The target is the laminin IV type A domain of mouse laminin subunit gamma-2.

Target sequence: QDVDGWKAVQRNGAPAKLHWSQRHRDVFSSARRSDPVYFVAPAKFLGNQQVSYGQSLSFDYRVDRGGRQPSAYDVILEGAGLQIRAPLMAPGKTLPCGITKTYTFRLNEHPSSHWSPQLSYFEYRRLLRNLTALLIRATYGEYSTGYIDNVTLVSARPVSGAPAPWVER

Starting minibinder sequence: MRYLNLISTDPRNGDRDLRIALDPDQVEVDEGDDFLFVYLEYEGREATIQSFEEDDGTWDAVLFRDGENDFMPFEEEKD

Structure prediction before any mutation:
Amino acid sequence: QDVDGWKAVQRNGAPAKLHWSQRHRDVFSSARRSDPVYFVAPAKFLGNQQVSYGQSLSFDYRVDRGGRQPSAYDVILEGAGLQIRAPLMAPGKTLPCGITKTYTFRLNEHPSSHWSPQLSYFEYRRLLRNLTALLIRATYGEYSTGYIDNVTLVSARPVSGAPAPWVER
Amino acid sequence: MRYLNLISTDPRNGDRDLRIALDPDQVEVDEGDDFLFVYLEYEGREATIQSFEEDDGTWDAVLFRDGENDFMPFEEEKD
């Protein structure tokens, strides 16, 4: 019934409309023009997120219409004065039209995690220690509609110190 | 019976306005304060109408077949 603190903005920061679907229980935004709209994560995903280093950001995502070409700026993280970004898919692919898929991004500096620009280990951890923005691209052209659900910032759970139960294995 | 009135905004539609009965036996509606989605069969195929209220109070809508990029644009007349 509500957008749970999410907002939508255009690339230049101007506000865009964000909507909630009761039927699909997801958040969506539609572009009237070709300028991309971004979903903007609420405060619960921000701040000190170091416990998610080496873990993942995942979300269910669907886009209707538009060019649907992956961009280096499909997902944007900002923190500690740094900005990194990643595409939803490899260059040359086209995002499925109207089909929900789960996208997962590893939260580390390894080149196979596809964040640009390349950060050092220490810079990546510093970014996550003071995360100030998490943006996911919603639209890919005029009359494109993007939908997002189940956004999860996976944390490394504290190891409880319990011994592994493999003694009898 | 509630009707959805769509006024063509693109001459490529052949100036074709649509008036669609929102009969729950024929269509499914997903609606909020500033949007209206209608899922229906259109010309024998599954289709969706998506209508959104703009900042100036007008409603911009599109009709498209599910999964396809092509669409027909409209203004939704609210009354």

Every structure and outcome here comes from computational prediction, with nothing measured at the bench.

## N69D + P73L

What does N69D + P73L do to the starting design? The binder's loop residue N69 lies against target R65 and hydrogen-bonds to R68 and the G66 backbone, while binder P73 has no steady partner on the target.

The variant is a better predicted binder and becomes the best design so far. D69 forms a salt bridge with target R68, and L73 rests against target Y143. Charge pairing and added nonpolar contact could both help, but their contributions are not separated here.

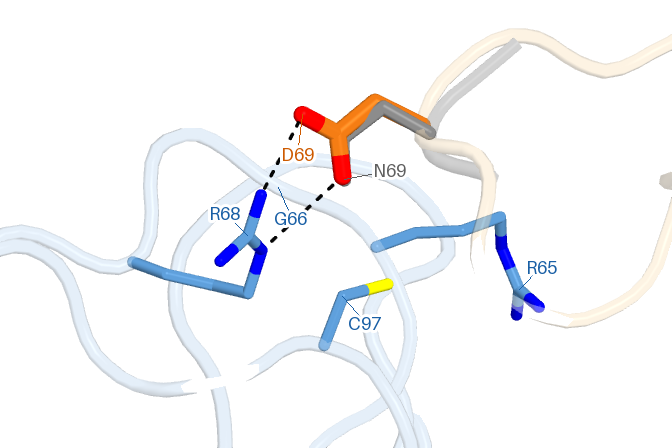
N69D, with the old side chain in gray, the new one in orange and target R65, G66, R68 and C97 in blue. The close-ups each come from a single predicted structure, whose polar contacts are dashed; the text counts only contacts that most of the models share.

## D30E

Does a longer acid, D30E, make a difference? Binder D30 touches target S21 and R23, hydrogen-bonding to S21 and the Q22 backbone.

It scores about level with the best design so far, so D30 stays. E30 keeps those contacts and adds a hydrogen bond to the target's R23 backbone, while binder F37 slips off target Y147. The gain and loss may offset each other.

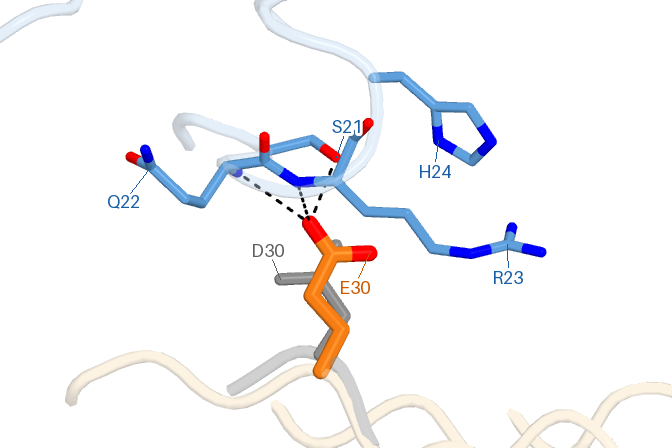
D30E beside target S21, Q22, R23 and H24.

## F37N

What happens when F37N swaps a ring for a small polar group? Binder F37, on strand 4, sits against target F28 and Y147.

The change is computed to be roughly neutral and is not kept. N37 only grazes F28, and among other shifts, binder Y39 meets target H24. The ring seems less important than its aromatic surroundings suggest.

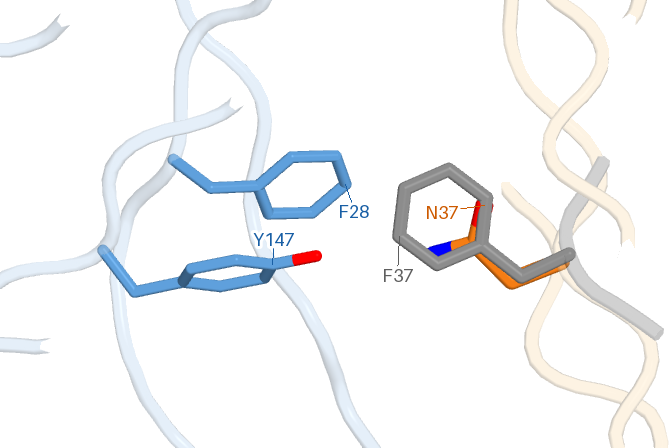
F37N with target F28 and Y147.

## L36M

How about L36M, next door on the same binder strand? L36 makes no lasting contact with the target.

The prediction hardly moves, and leucine stays. M36 does not engage the target either, which probably explains why either nonpolar side chain will do.

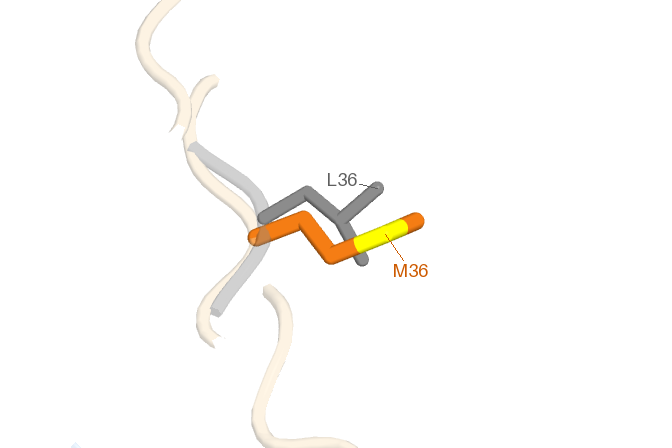
L36M, with no target residue near enough to draw.

## D30E + F37N

What comes of combining D30E + F37N? In the best design so far, D30 meets target S21, Q22 and R23, and F37 meets target F28 and Y147.

The pair scores about the same as that design and is set aside. E30 again reaches the target's R23 backbone, and N37 again just brushes F28. Neither change appears to alter the other's effect much.

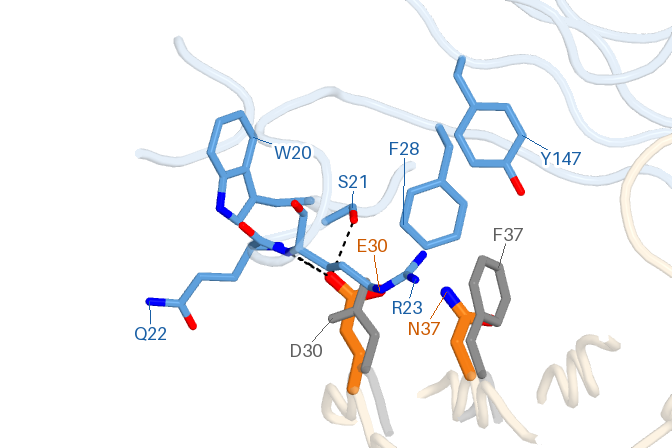
D30E + F37N with target W20, S21, Q22, R23, F28 and Y147.

## N5D + D66N

Does it matter if N5D + D66N relocates a negative charge? Neither N5, on the binder's first strand, nor its loop residue D66 steadily touches the target.

The computed result is essentially a tie, and neither change is kept. Both new residues remain off the interface, so the charge probably moves between places the target hardly senses.

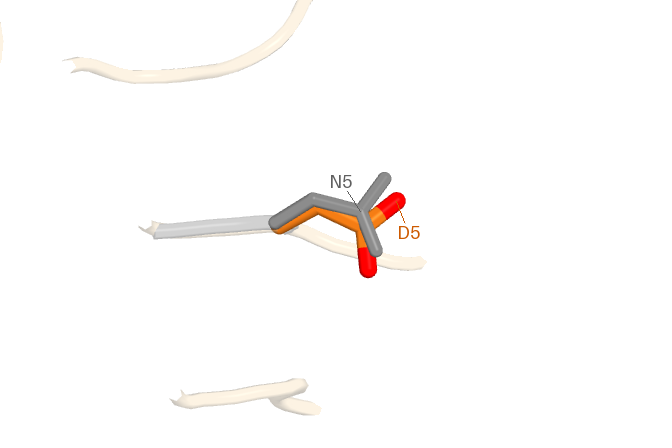
N5D, with no target residue within drawing range.

## E53Y

What does E53Y do on binder strand 5? E53 hydrogen-bonds to target K17 through its own backbone.

The change is computed to be favorable and joins the best design so far. Y53 keeps the same backbone bond. Nearby, target R32 trades a salt bridge with binder E54 for one with binder D56, plus a hydrogen bond with binder T58. The benefit may be indirect, since the contacts of Y53 itself do not explain it.

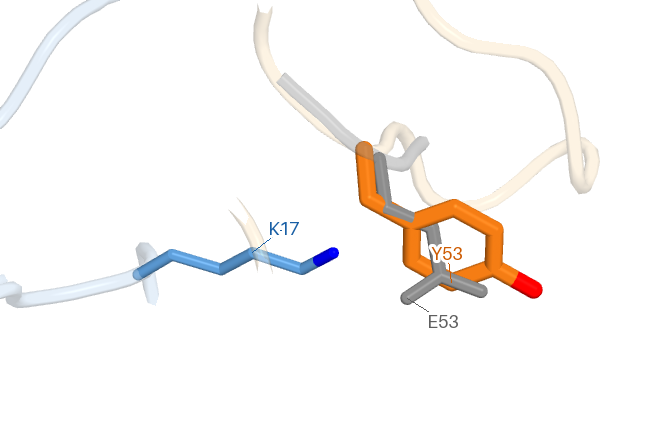
E53Y next to target K17.

## Y53D

And if Y53D puts an acid back at this position? Binder Y53 holds target K17 only through the backbone.

The variant scores on a par with the best design so far, which keeps its tyrosine. D53 preserves the backbone bond, while binder T58 loses its link to target R32. With aspartate doing about as well as tyrosine, neither adding a ring nor removing a charge readily explains the earlier gain over glutamate.

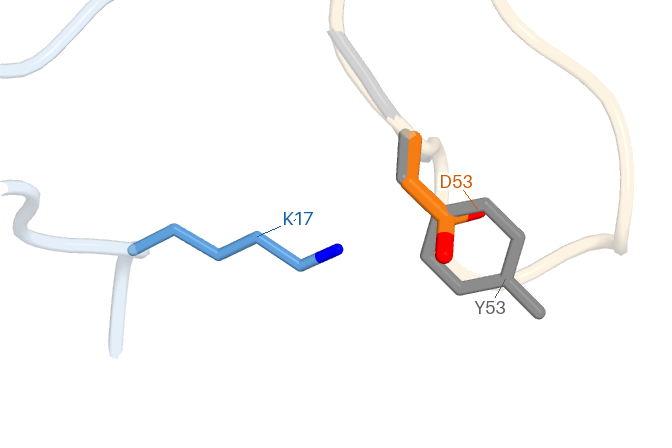
Y53D next to target K17.

## G32D

What follows when G32D adds a side chain to binder strand 3? G32 has no consistent target contact.

Little changes in the prediction, so glycine remains. D32 finds no steady partner either. Elsewhere, binder F52 shifts from target H19 and F28 toward A31, and binder D56 loses its salt bridge to target R32. New contacts from binder F37 and Y39 may compensate.

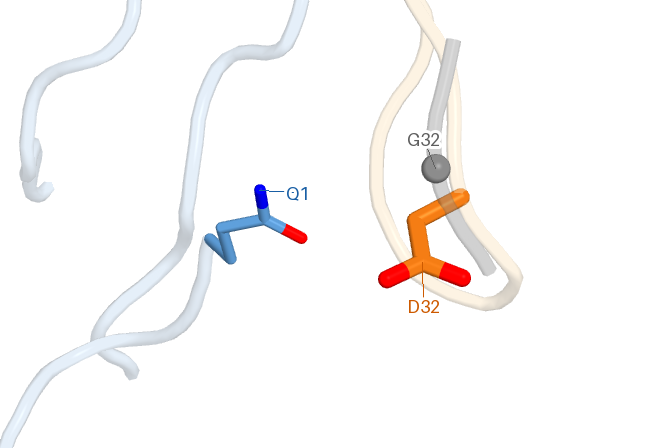
G32D with target Q1.

## Q50R + Y53K

How does the target respond to the positive charges of Q50R + Y53K? Binder Q50, on strand 5, hydrogen-bonds to target D64, R65, T145 and Y147, while Y53 has its backbone bond to target K17.

This is a far poorer predicted binder, and both changes are dropped. R50 forms a salt bridge with target D64 and bonds to T145 and the Y143 backbone, but the bonds to R65 and Y147 are gone. K53 retains the backbone bond.

Arginine probably fits glutamine's polar network badly, and both new charges sit near basic target residues. Neither change is tested alone, so the blame remains uncertain.

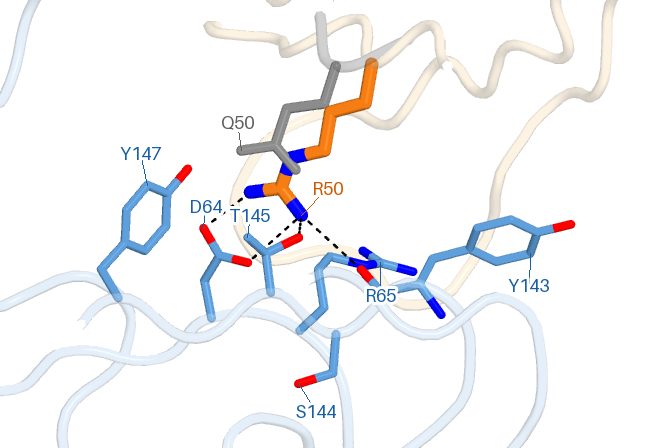
Q50R among target D64, R65, Y143, S144, T145 and Y147.

## L73N

What if L73N introduces a polar side chain of similar size? Binder L73, on strand 7, leans on target Y143.

The variant scores slightly below the best design so far, and leucine is retained. N73 still touches Y143 and even hydrogen-bonds to it. That bond may not repay the cost of taking an amide out of water.

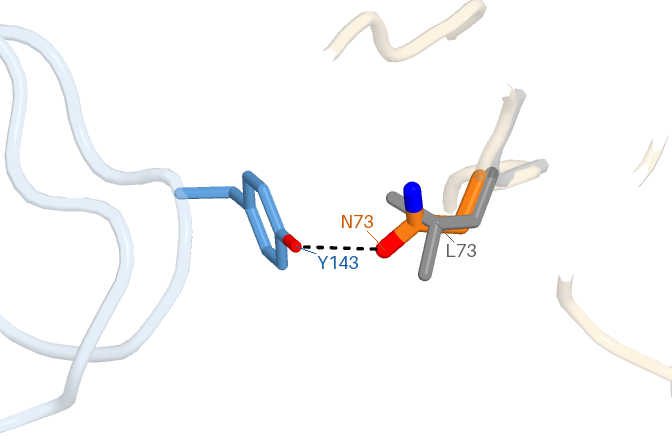
L73N against target Y143.

## F52S

How does the smaller side chain of F52S fare? Binder F52, on strand 5, nestles against target H19, F28 and S30.

The change is computed to be strongly unfavorable and is discarded. S52 makes no steady target contact, binder Q50 loses its bonds to target R65 and Y147, and binder F37 also leaves Y147. The ring likely both covers its own patch and helps hold its neighbors in place.

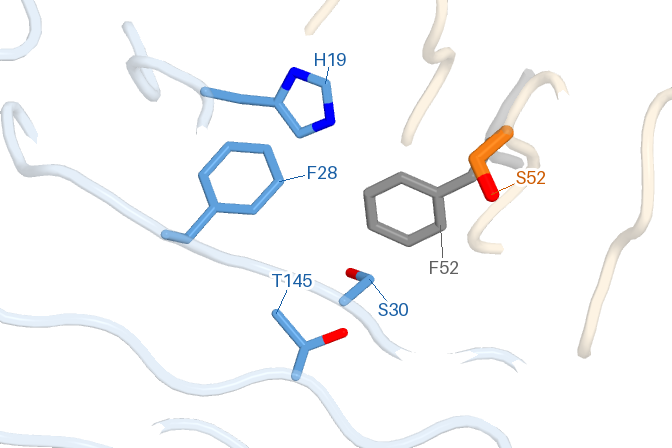
F52S with target H19, F28, S30 and T145.

## D30Y + Q50K

What is the effect of D30Y + Q50K? Binder D30 contacts target S21 and R23, and binder Q50 bonds to target D64, R65, T145 and Y147.

The variant scores far below the best design so far and goes no further. The binder cannot be placed reliably on the target, so there are no new contacts to interpret. Losing Q50 is a plausible cause, given the Q50R + Y53K result, but the bulky Y30 could also be responsible.

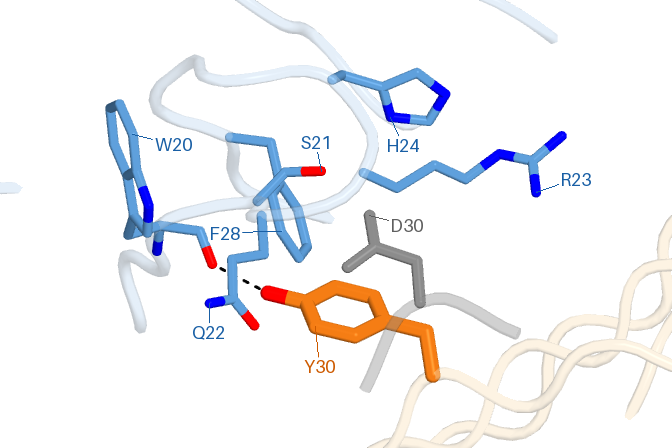
D30Y with target W20, S21, Q22, R23, H24 and F28.

## F35W

What does a larger ring, F35W, do on binder strand 4? F35 lies against target H19 and F28.

The result is a slightly better predicted binder, and the change is kept. W35 holds both contacts and extends to target S21, suggesting that the broader ring covers a little more of this surface.

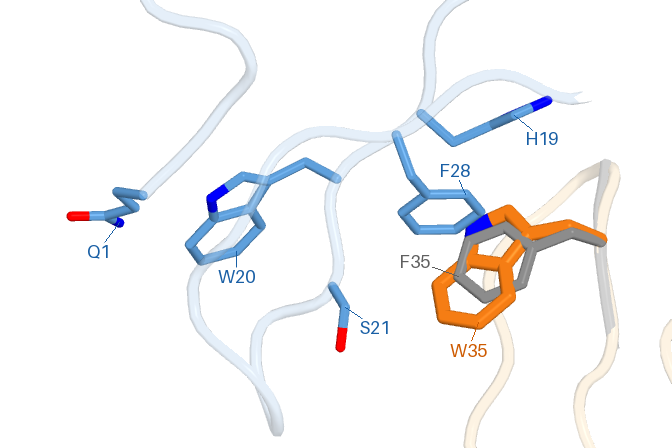
F35W with target Q1, H19, W20, S21 and F28.

## What this target wants

The best design overall carries F35W + E53Y + N69D + P73L. It scores far above the start, and its interface is predicted with moderate confidence.

Final sequence: MRYLNLISTDPRNGDRDLRIALDPDQVEVDEGDDWLFVYLEYEGREATIQSFYEDDGTWDAVLFRDGEDDFMLFEEEKD

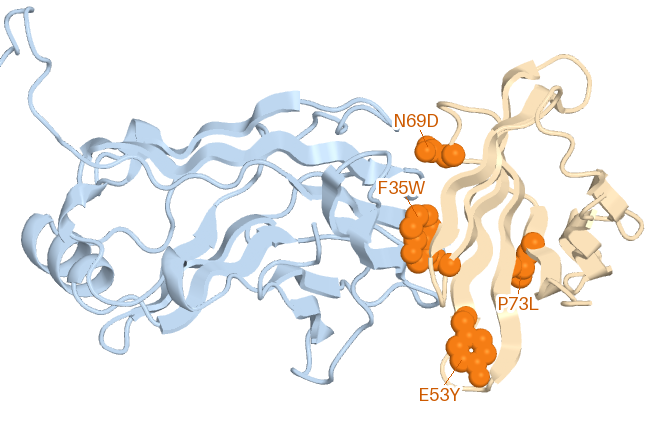
The final complex, with the target in pale blue, the binder in pale orange and side chains that differ from the start as orange spheres.

The predictions favor aromatic side chains over the target's H19 and F28: phenylalanine at binder position 52 and, by a small margin, tryptophan at 35. They also favor keeping binder Q50, whose neutral amide can both donate and accept hydrogen bonds among target D64, R65, T145 and Y147, although the evidence comes from paired changes.

An acid at binder position 69, facing target R68, and leucine at 73, against target Y143, are favored together, with leucine slightly ahead of asparagine. At binder position 53, tyrosine scores above glutamate for unclear reasons, and aspartate does about as well as tyrosine.

There is more freedom elsewhere in the binder. Position 30 accepts either acid, 37 tolerates asparagine, and the changes tried at 5, 32, 36 and 66 make little computed difference. The predictions argue most against shrinking F52 to serine and, less certainly, against replacing Q50 with a long, positively charged side chain.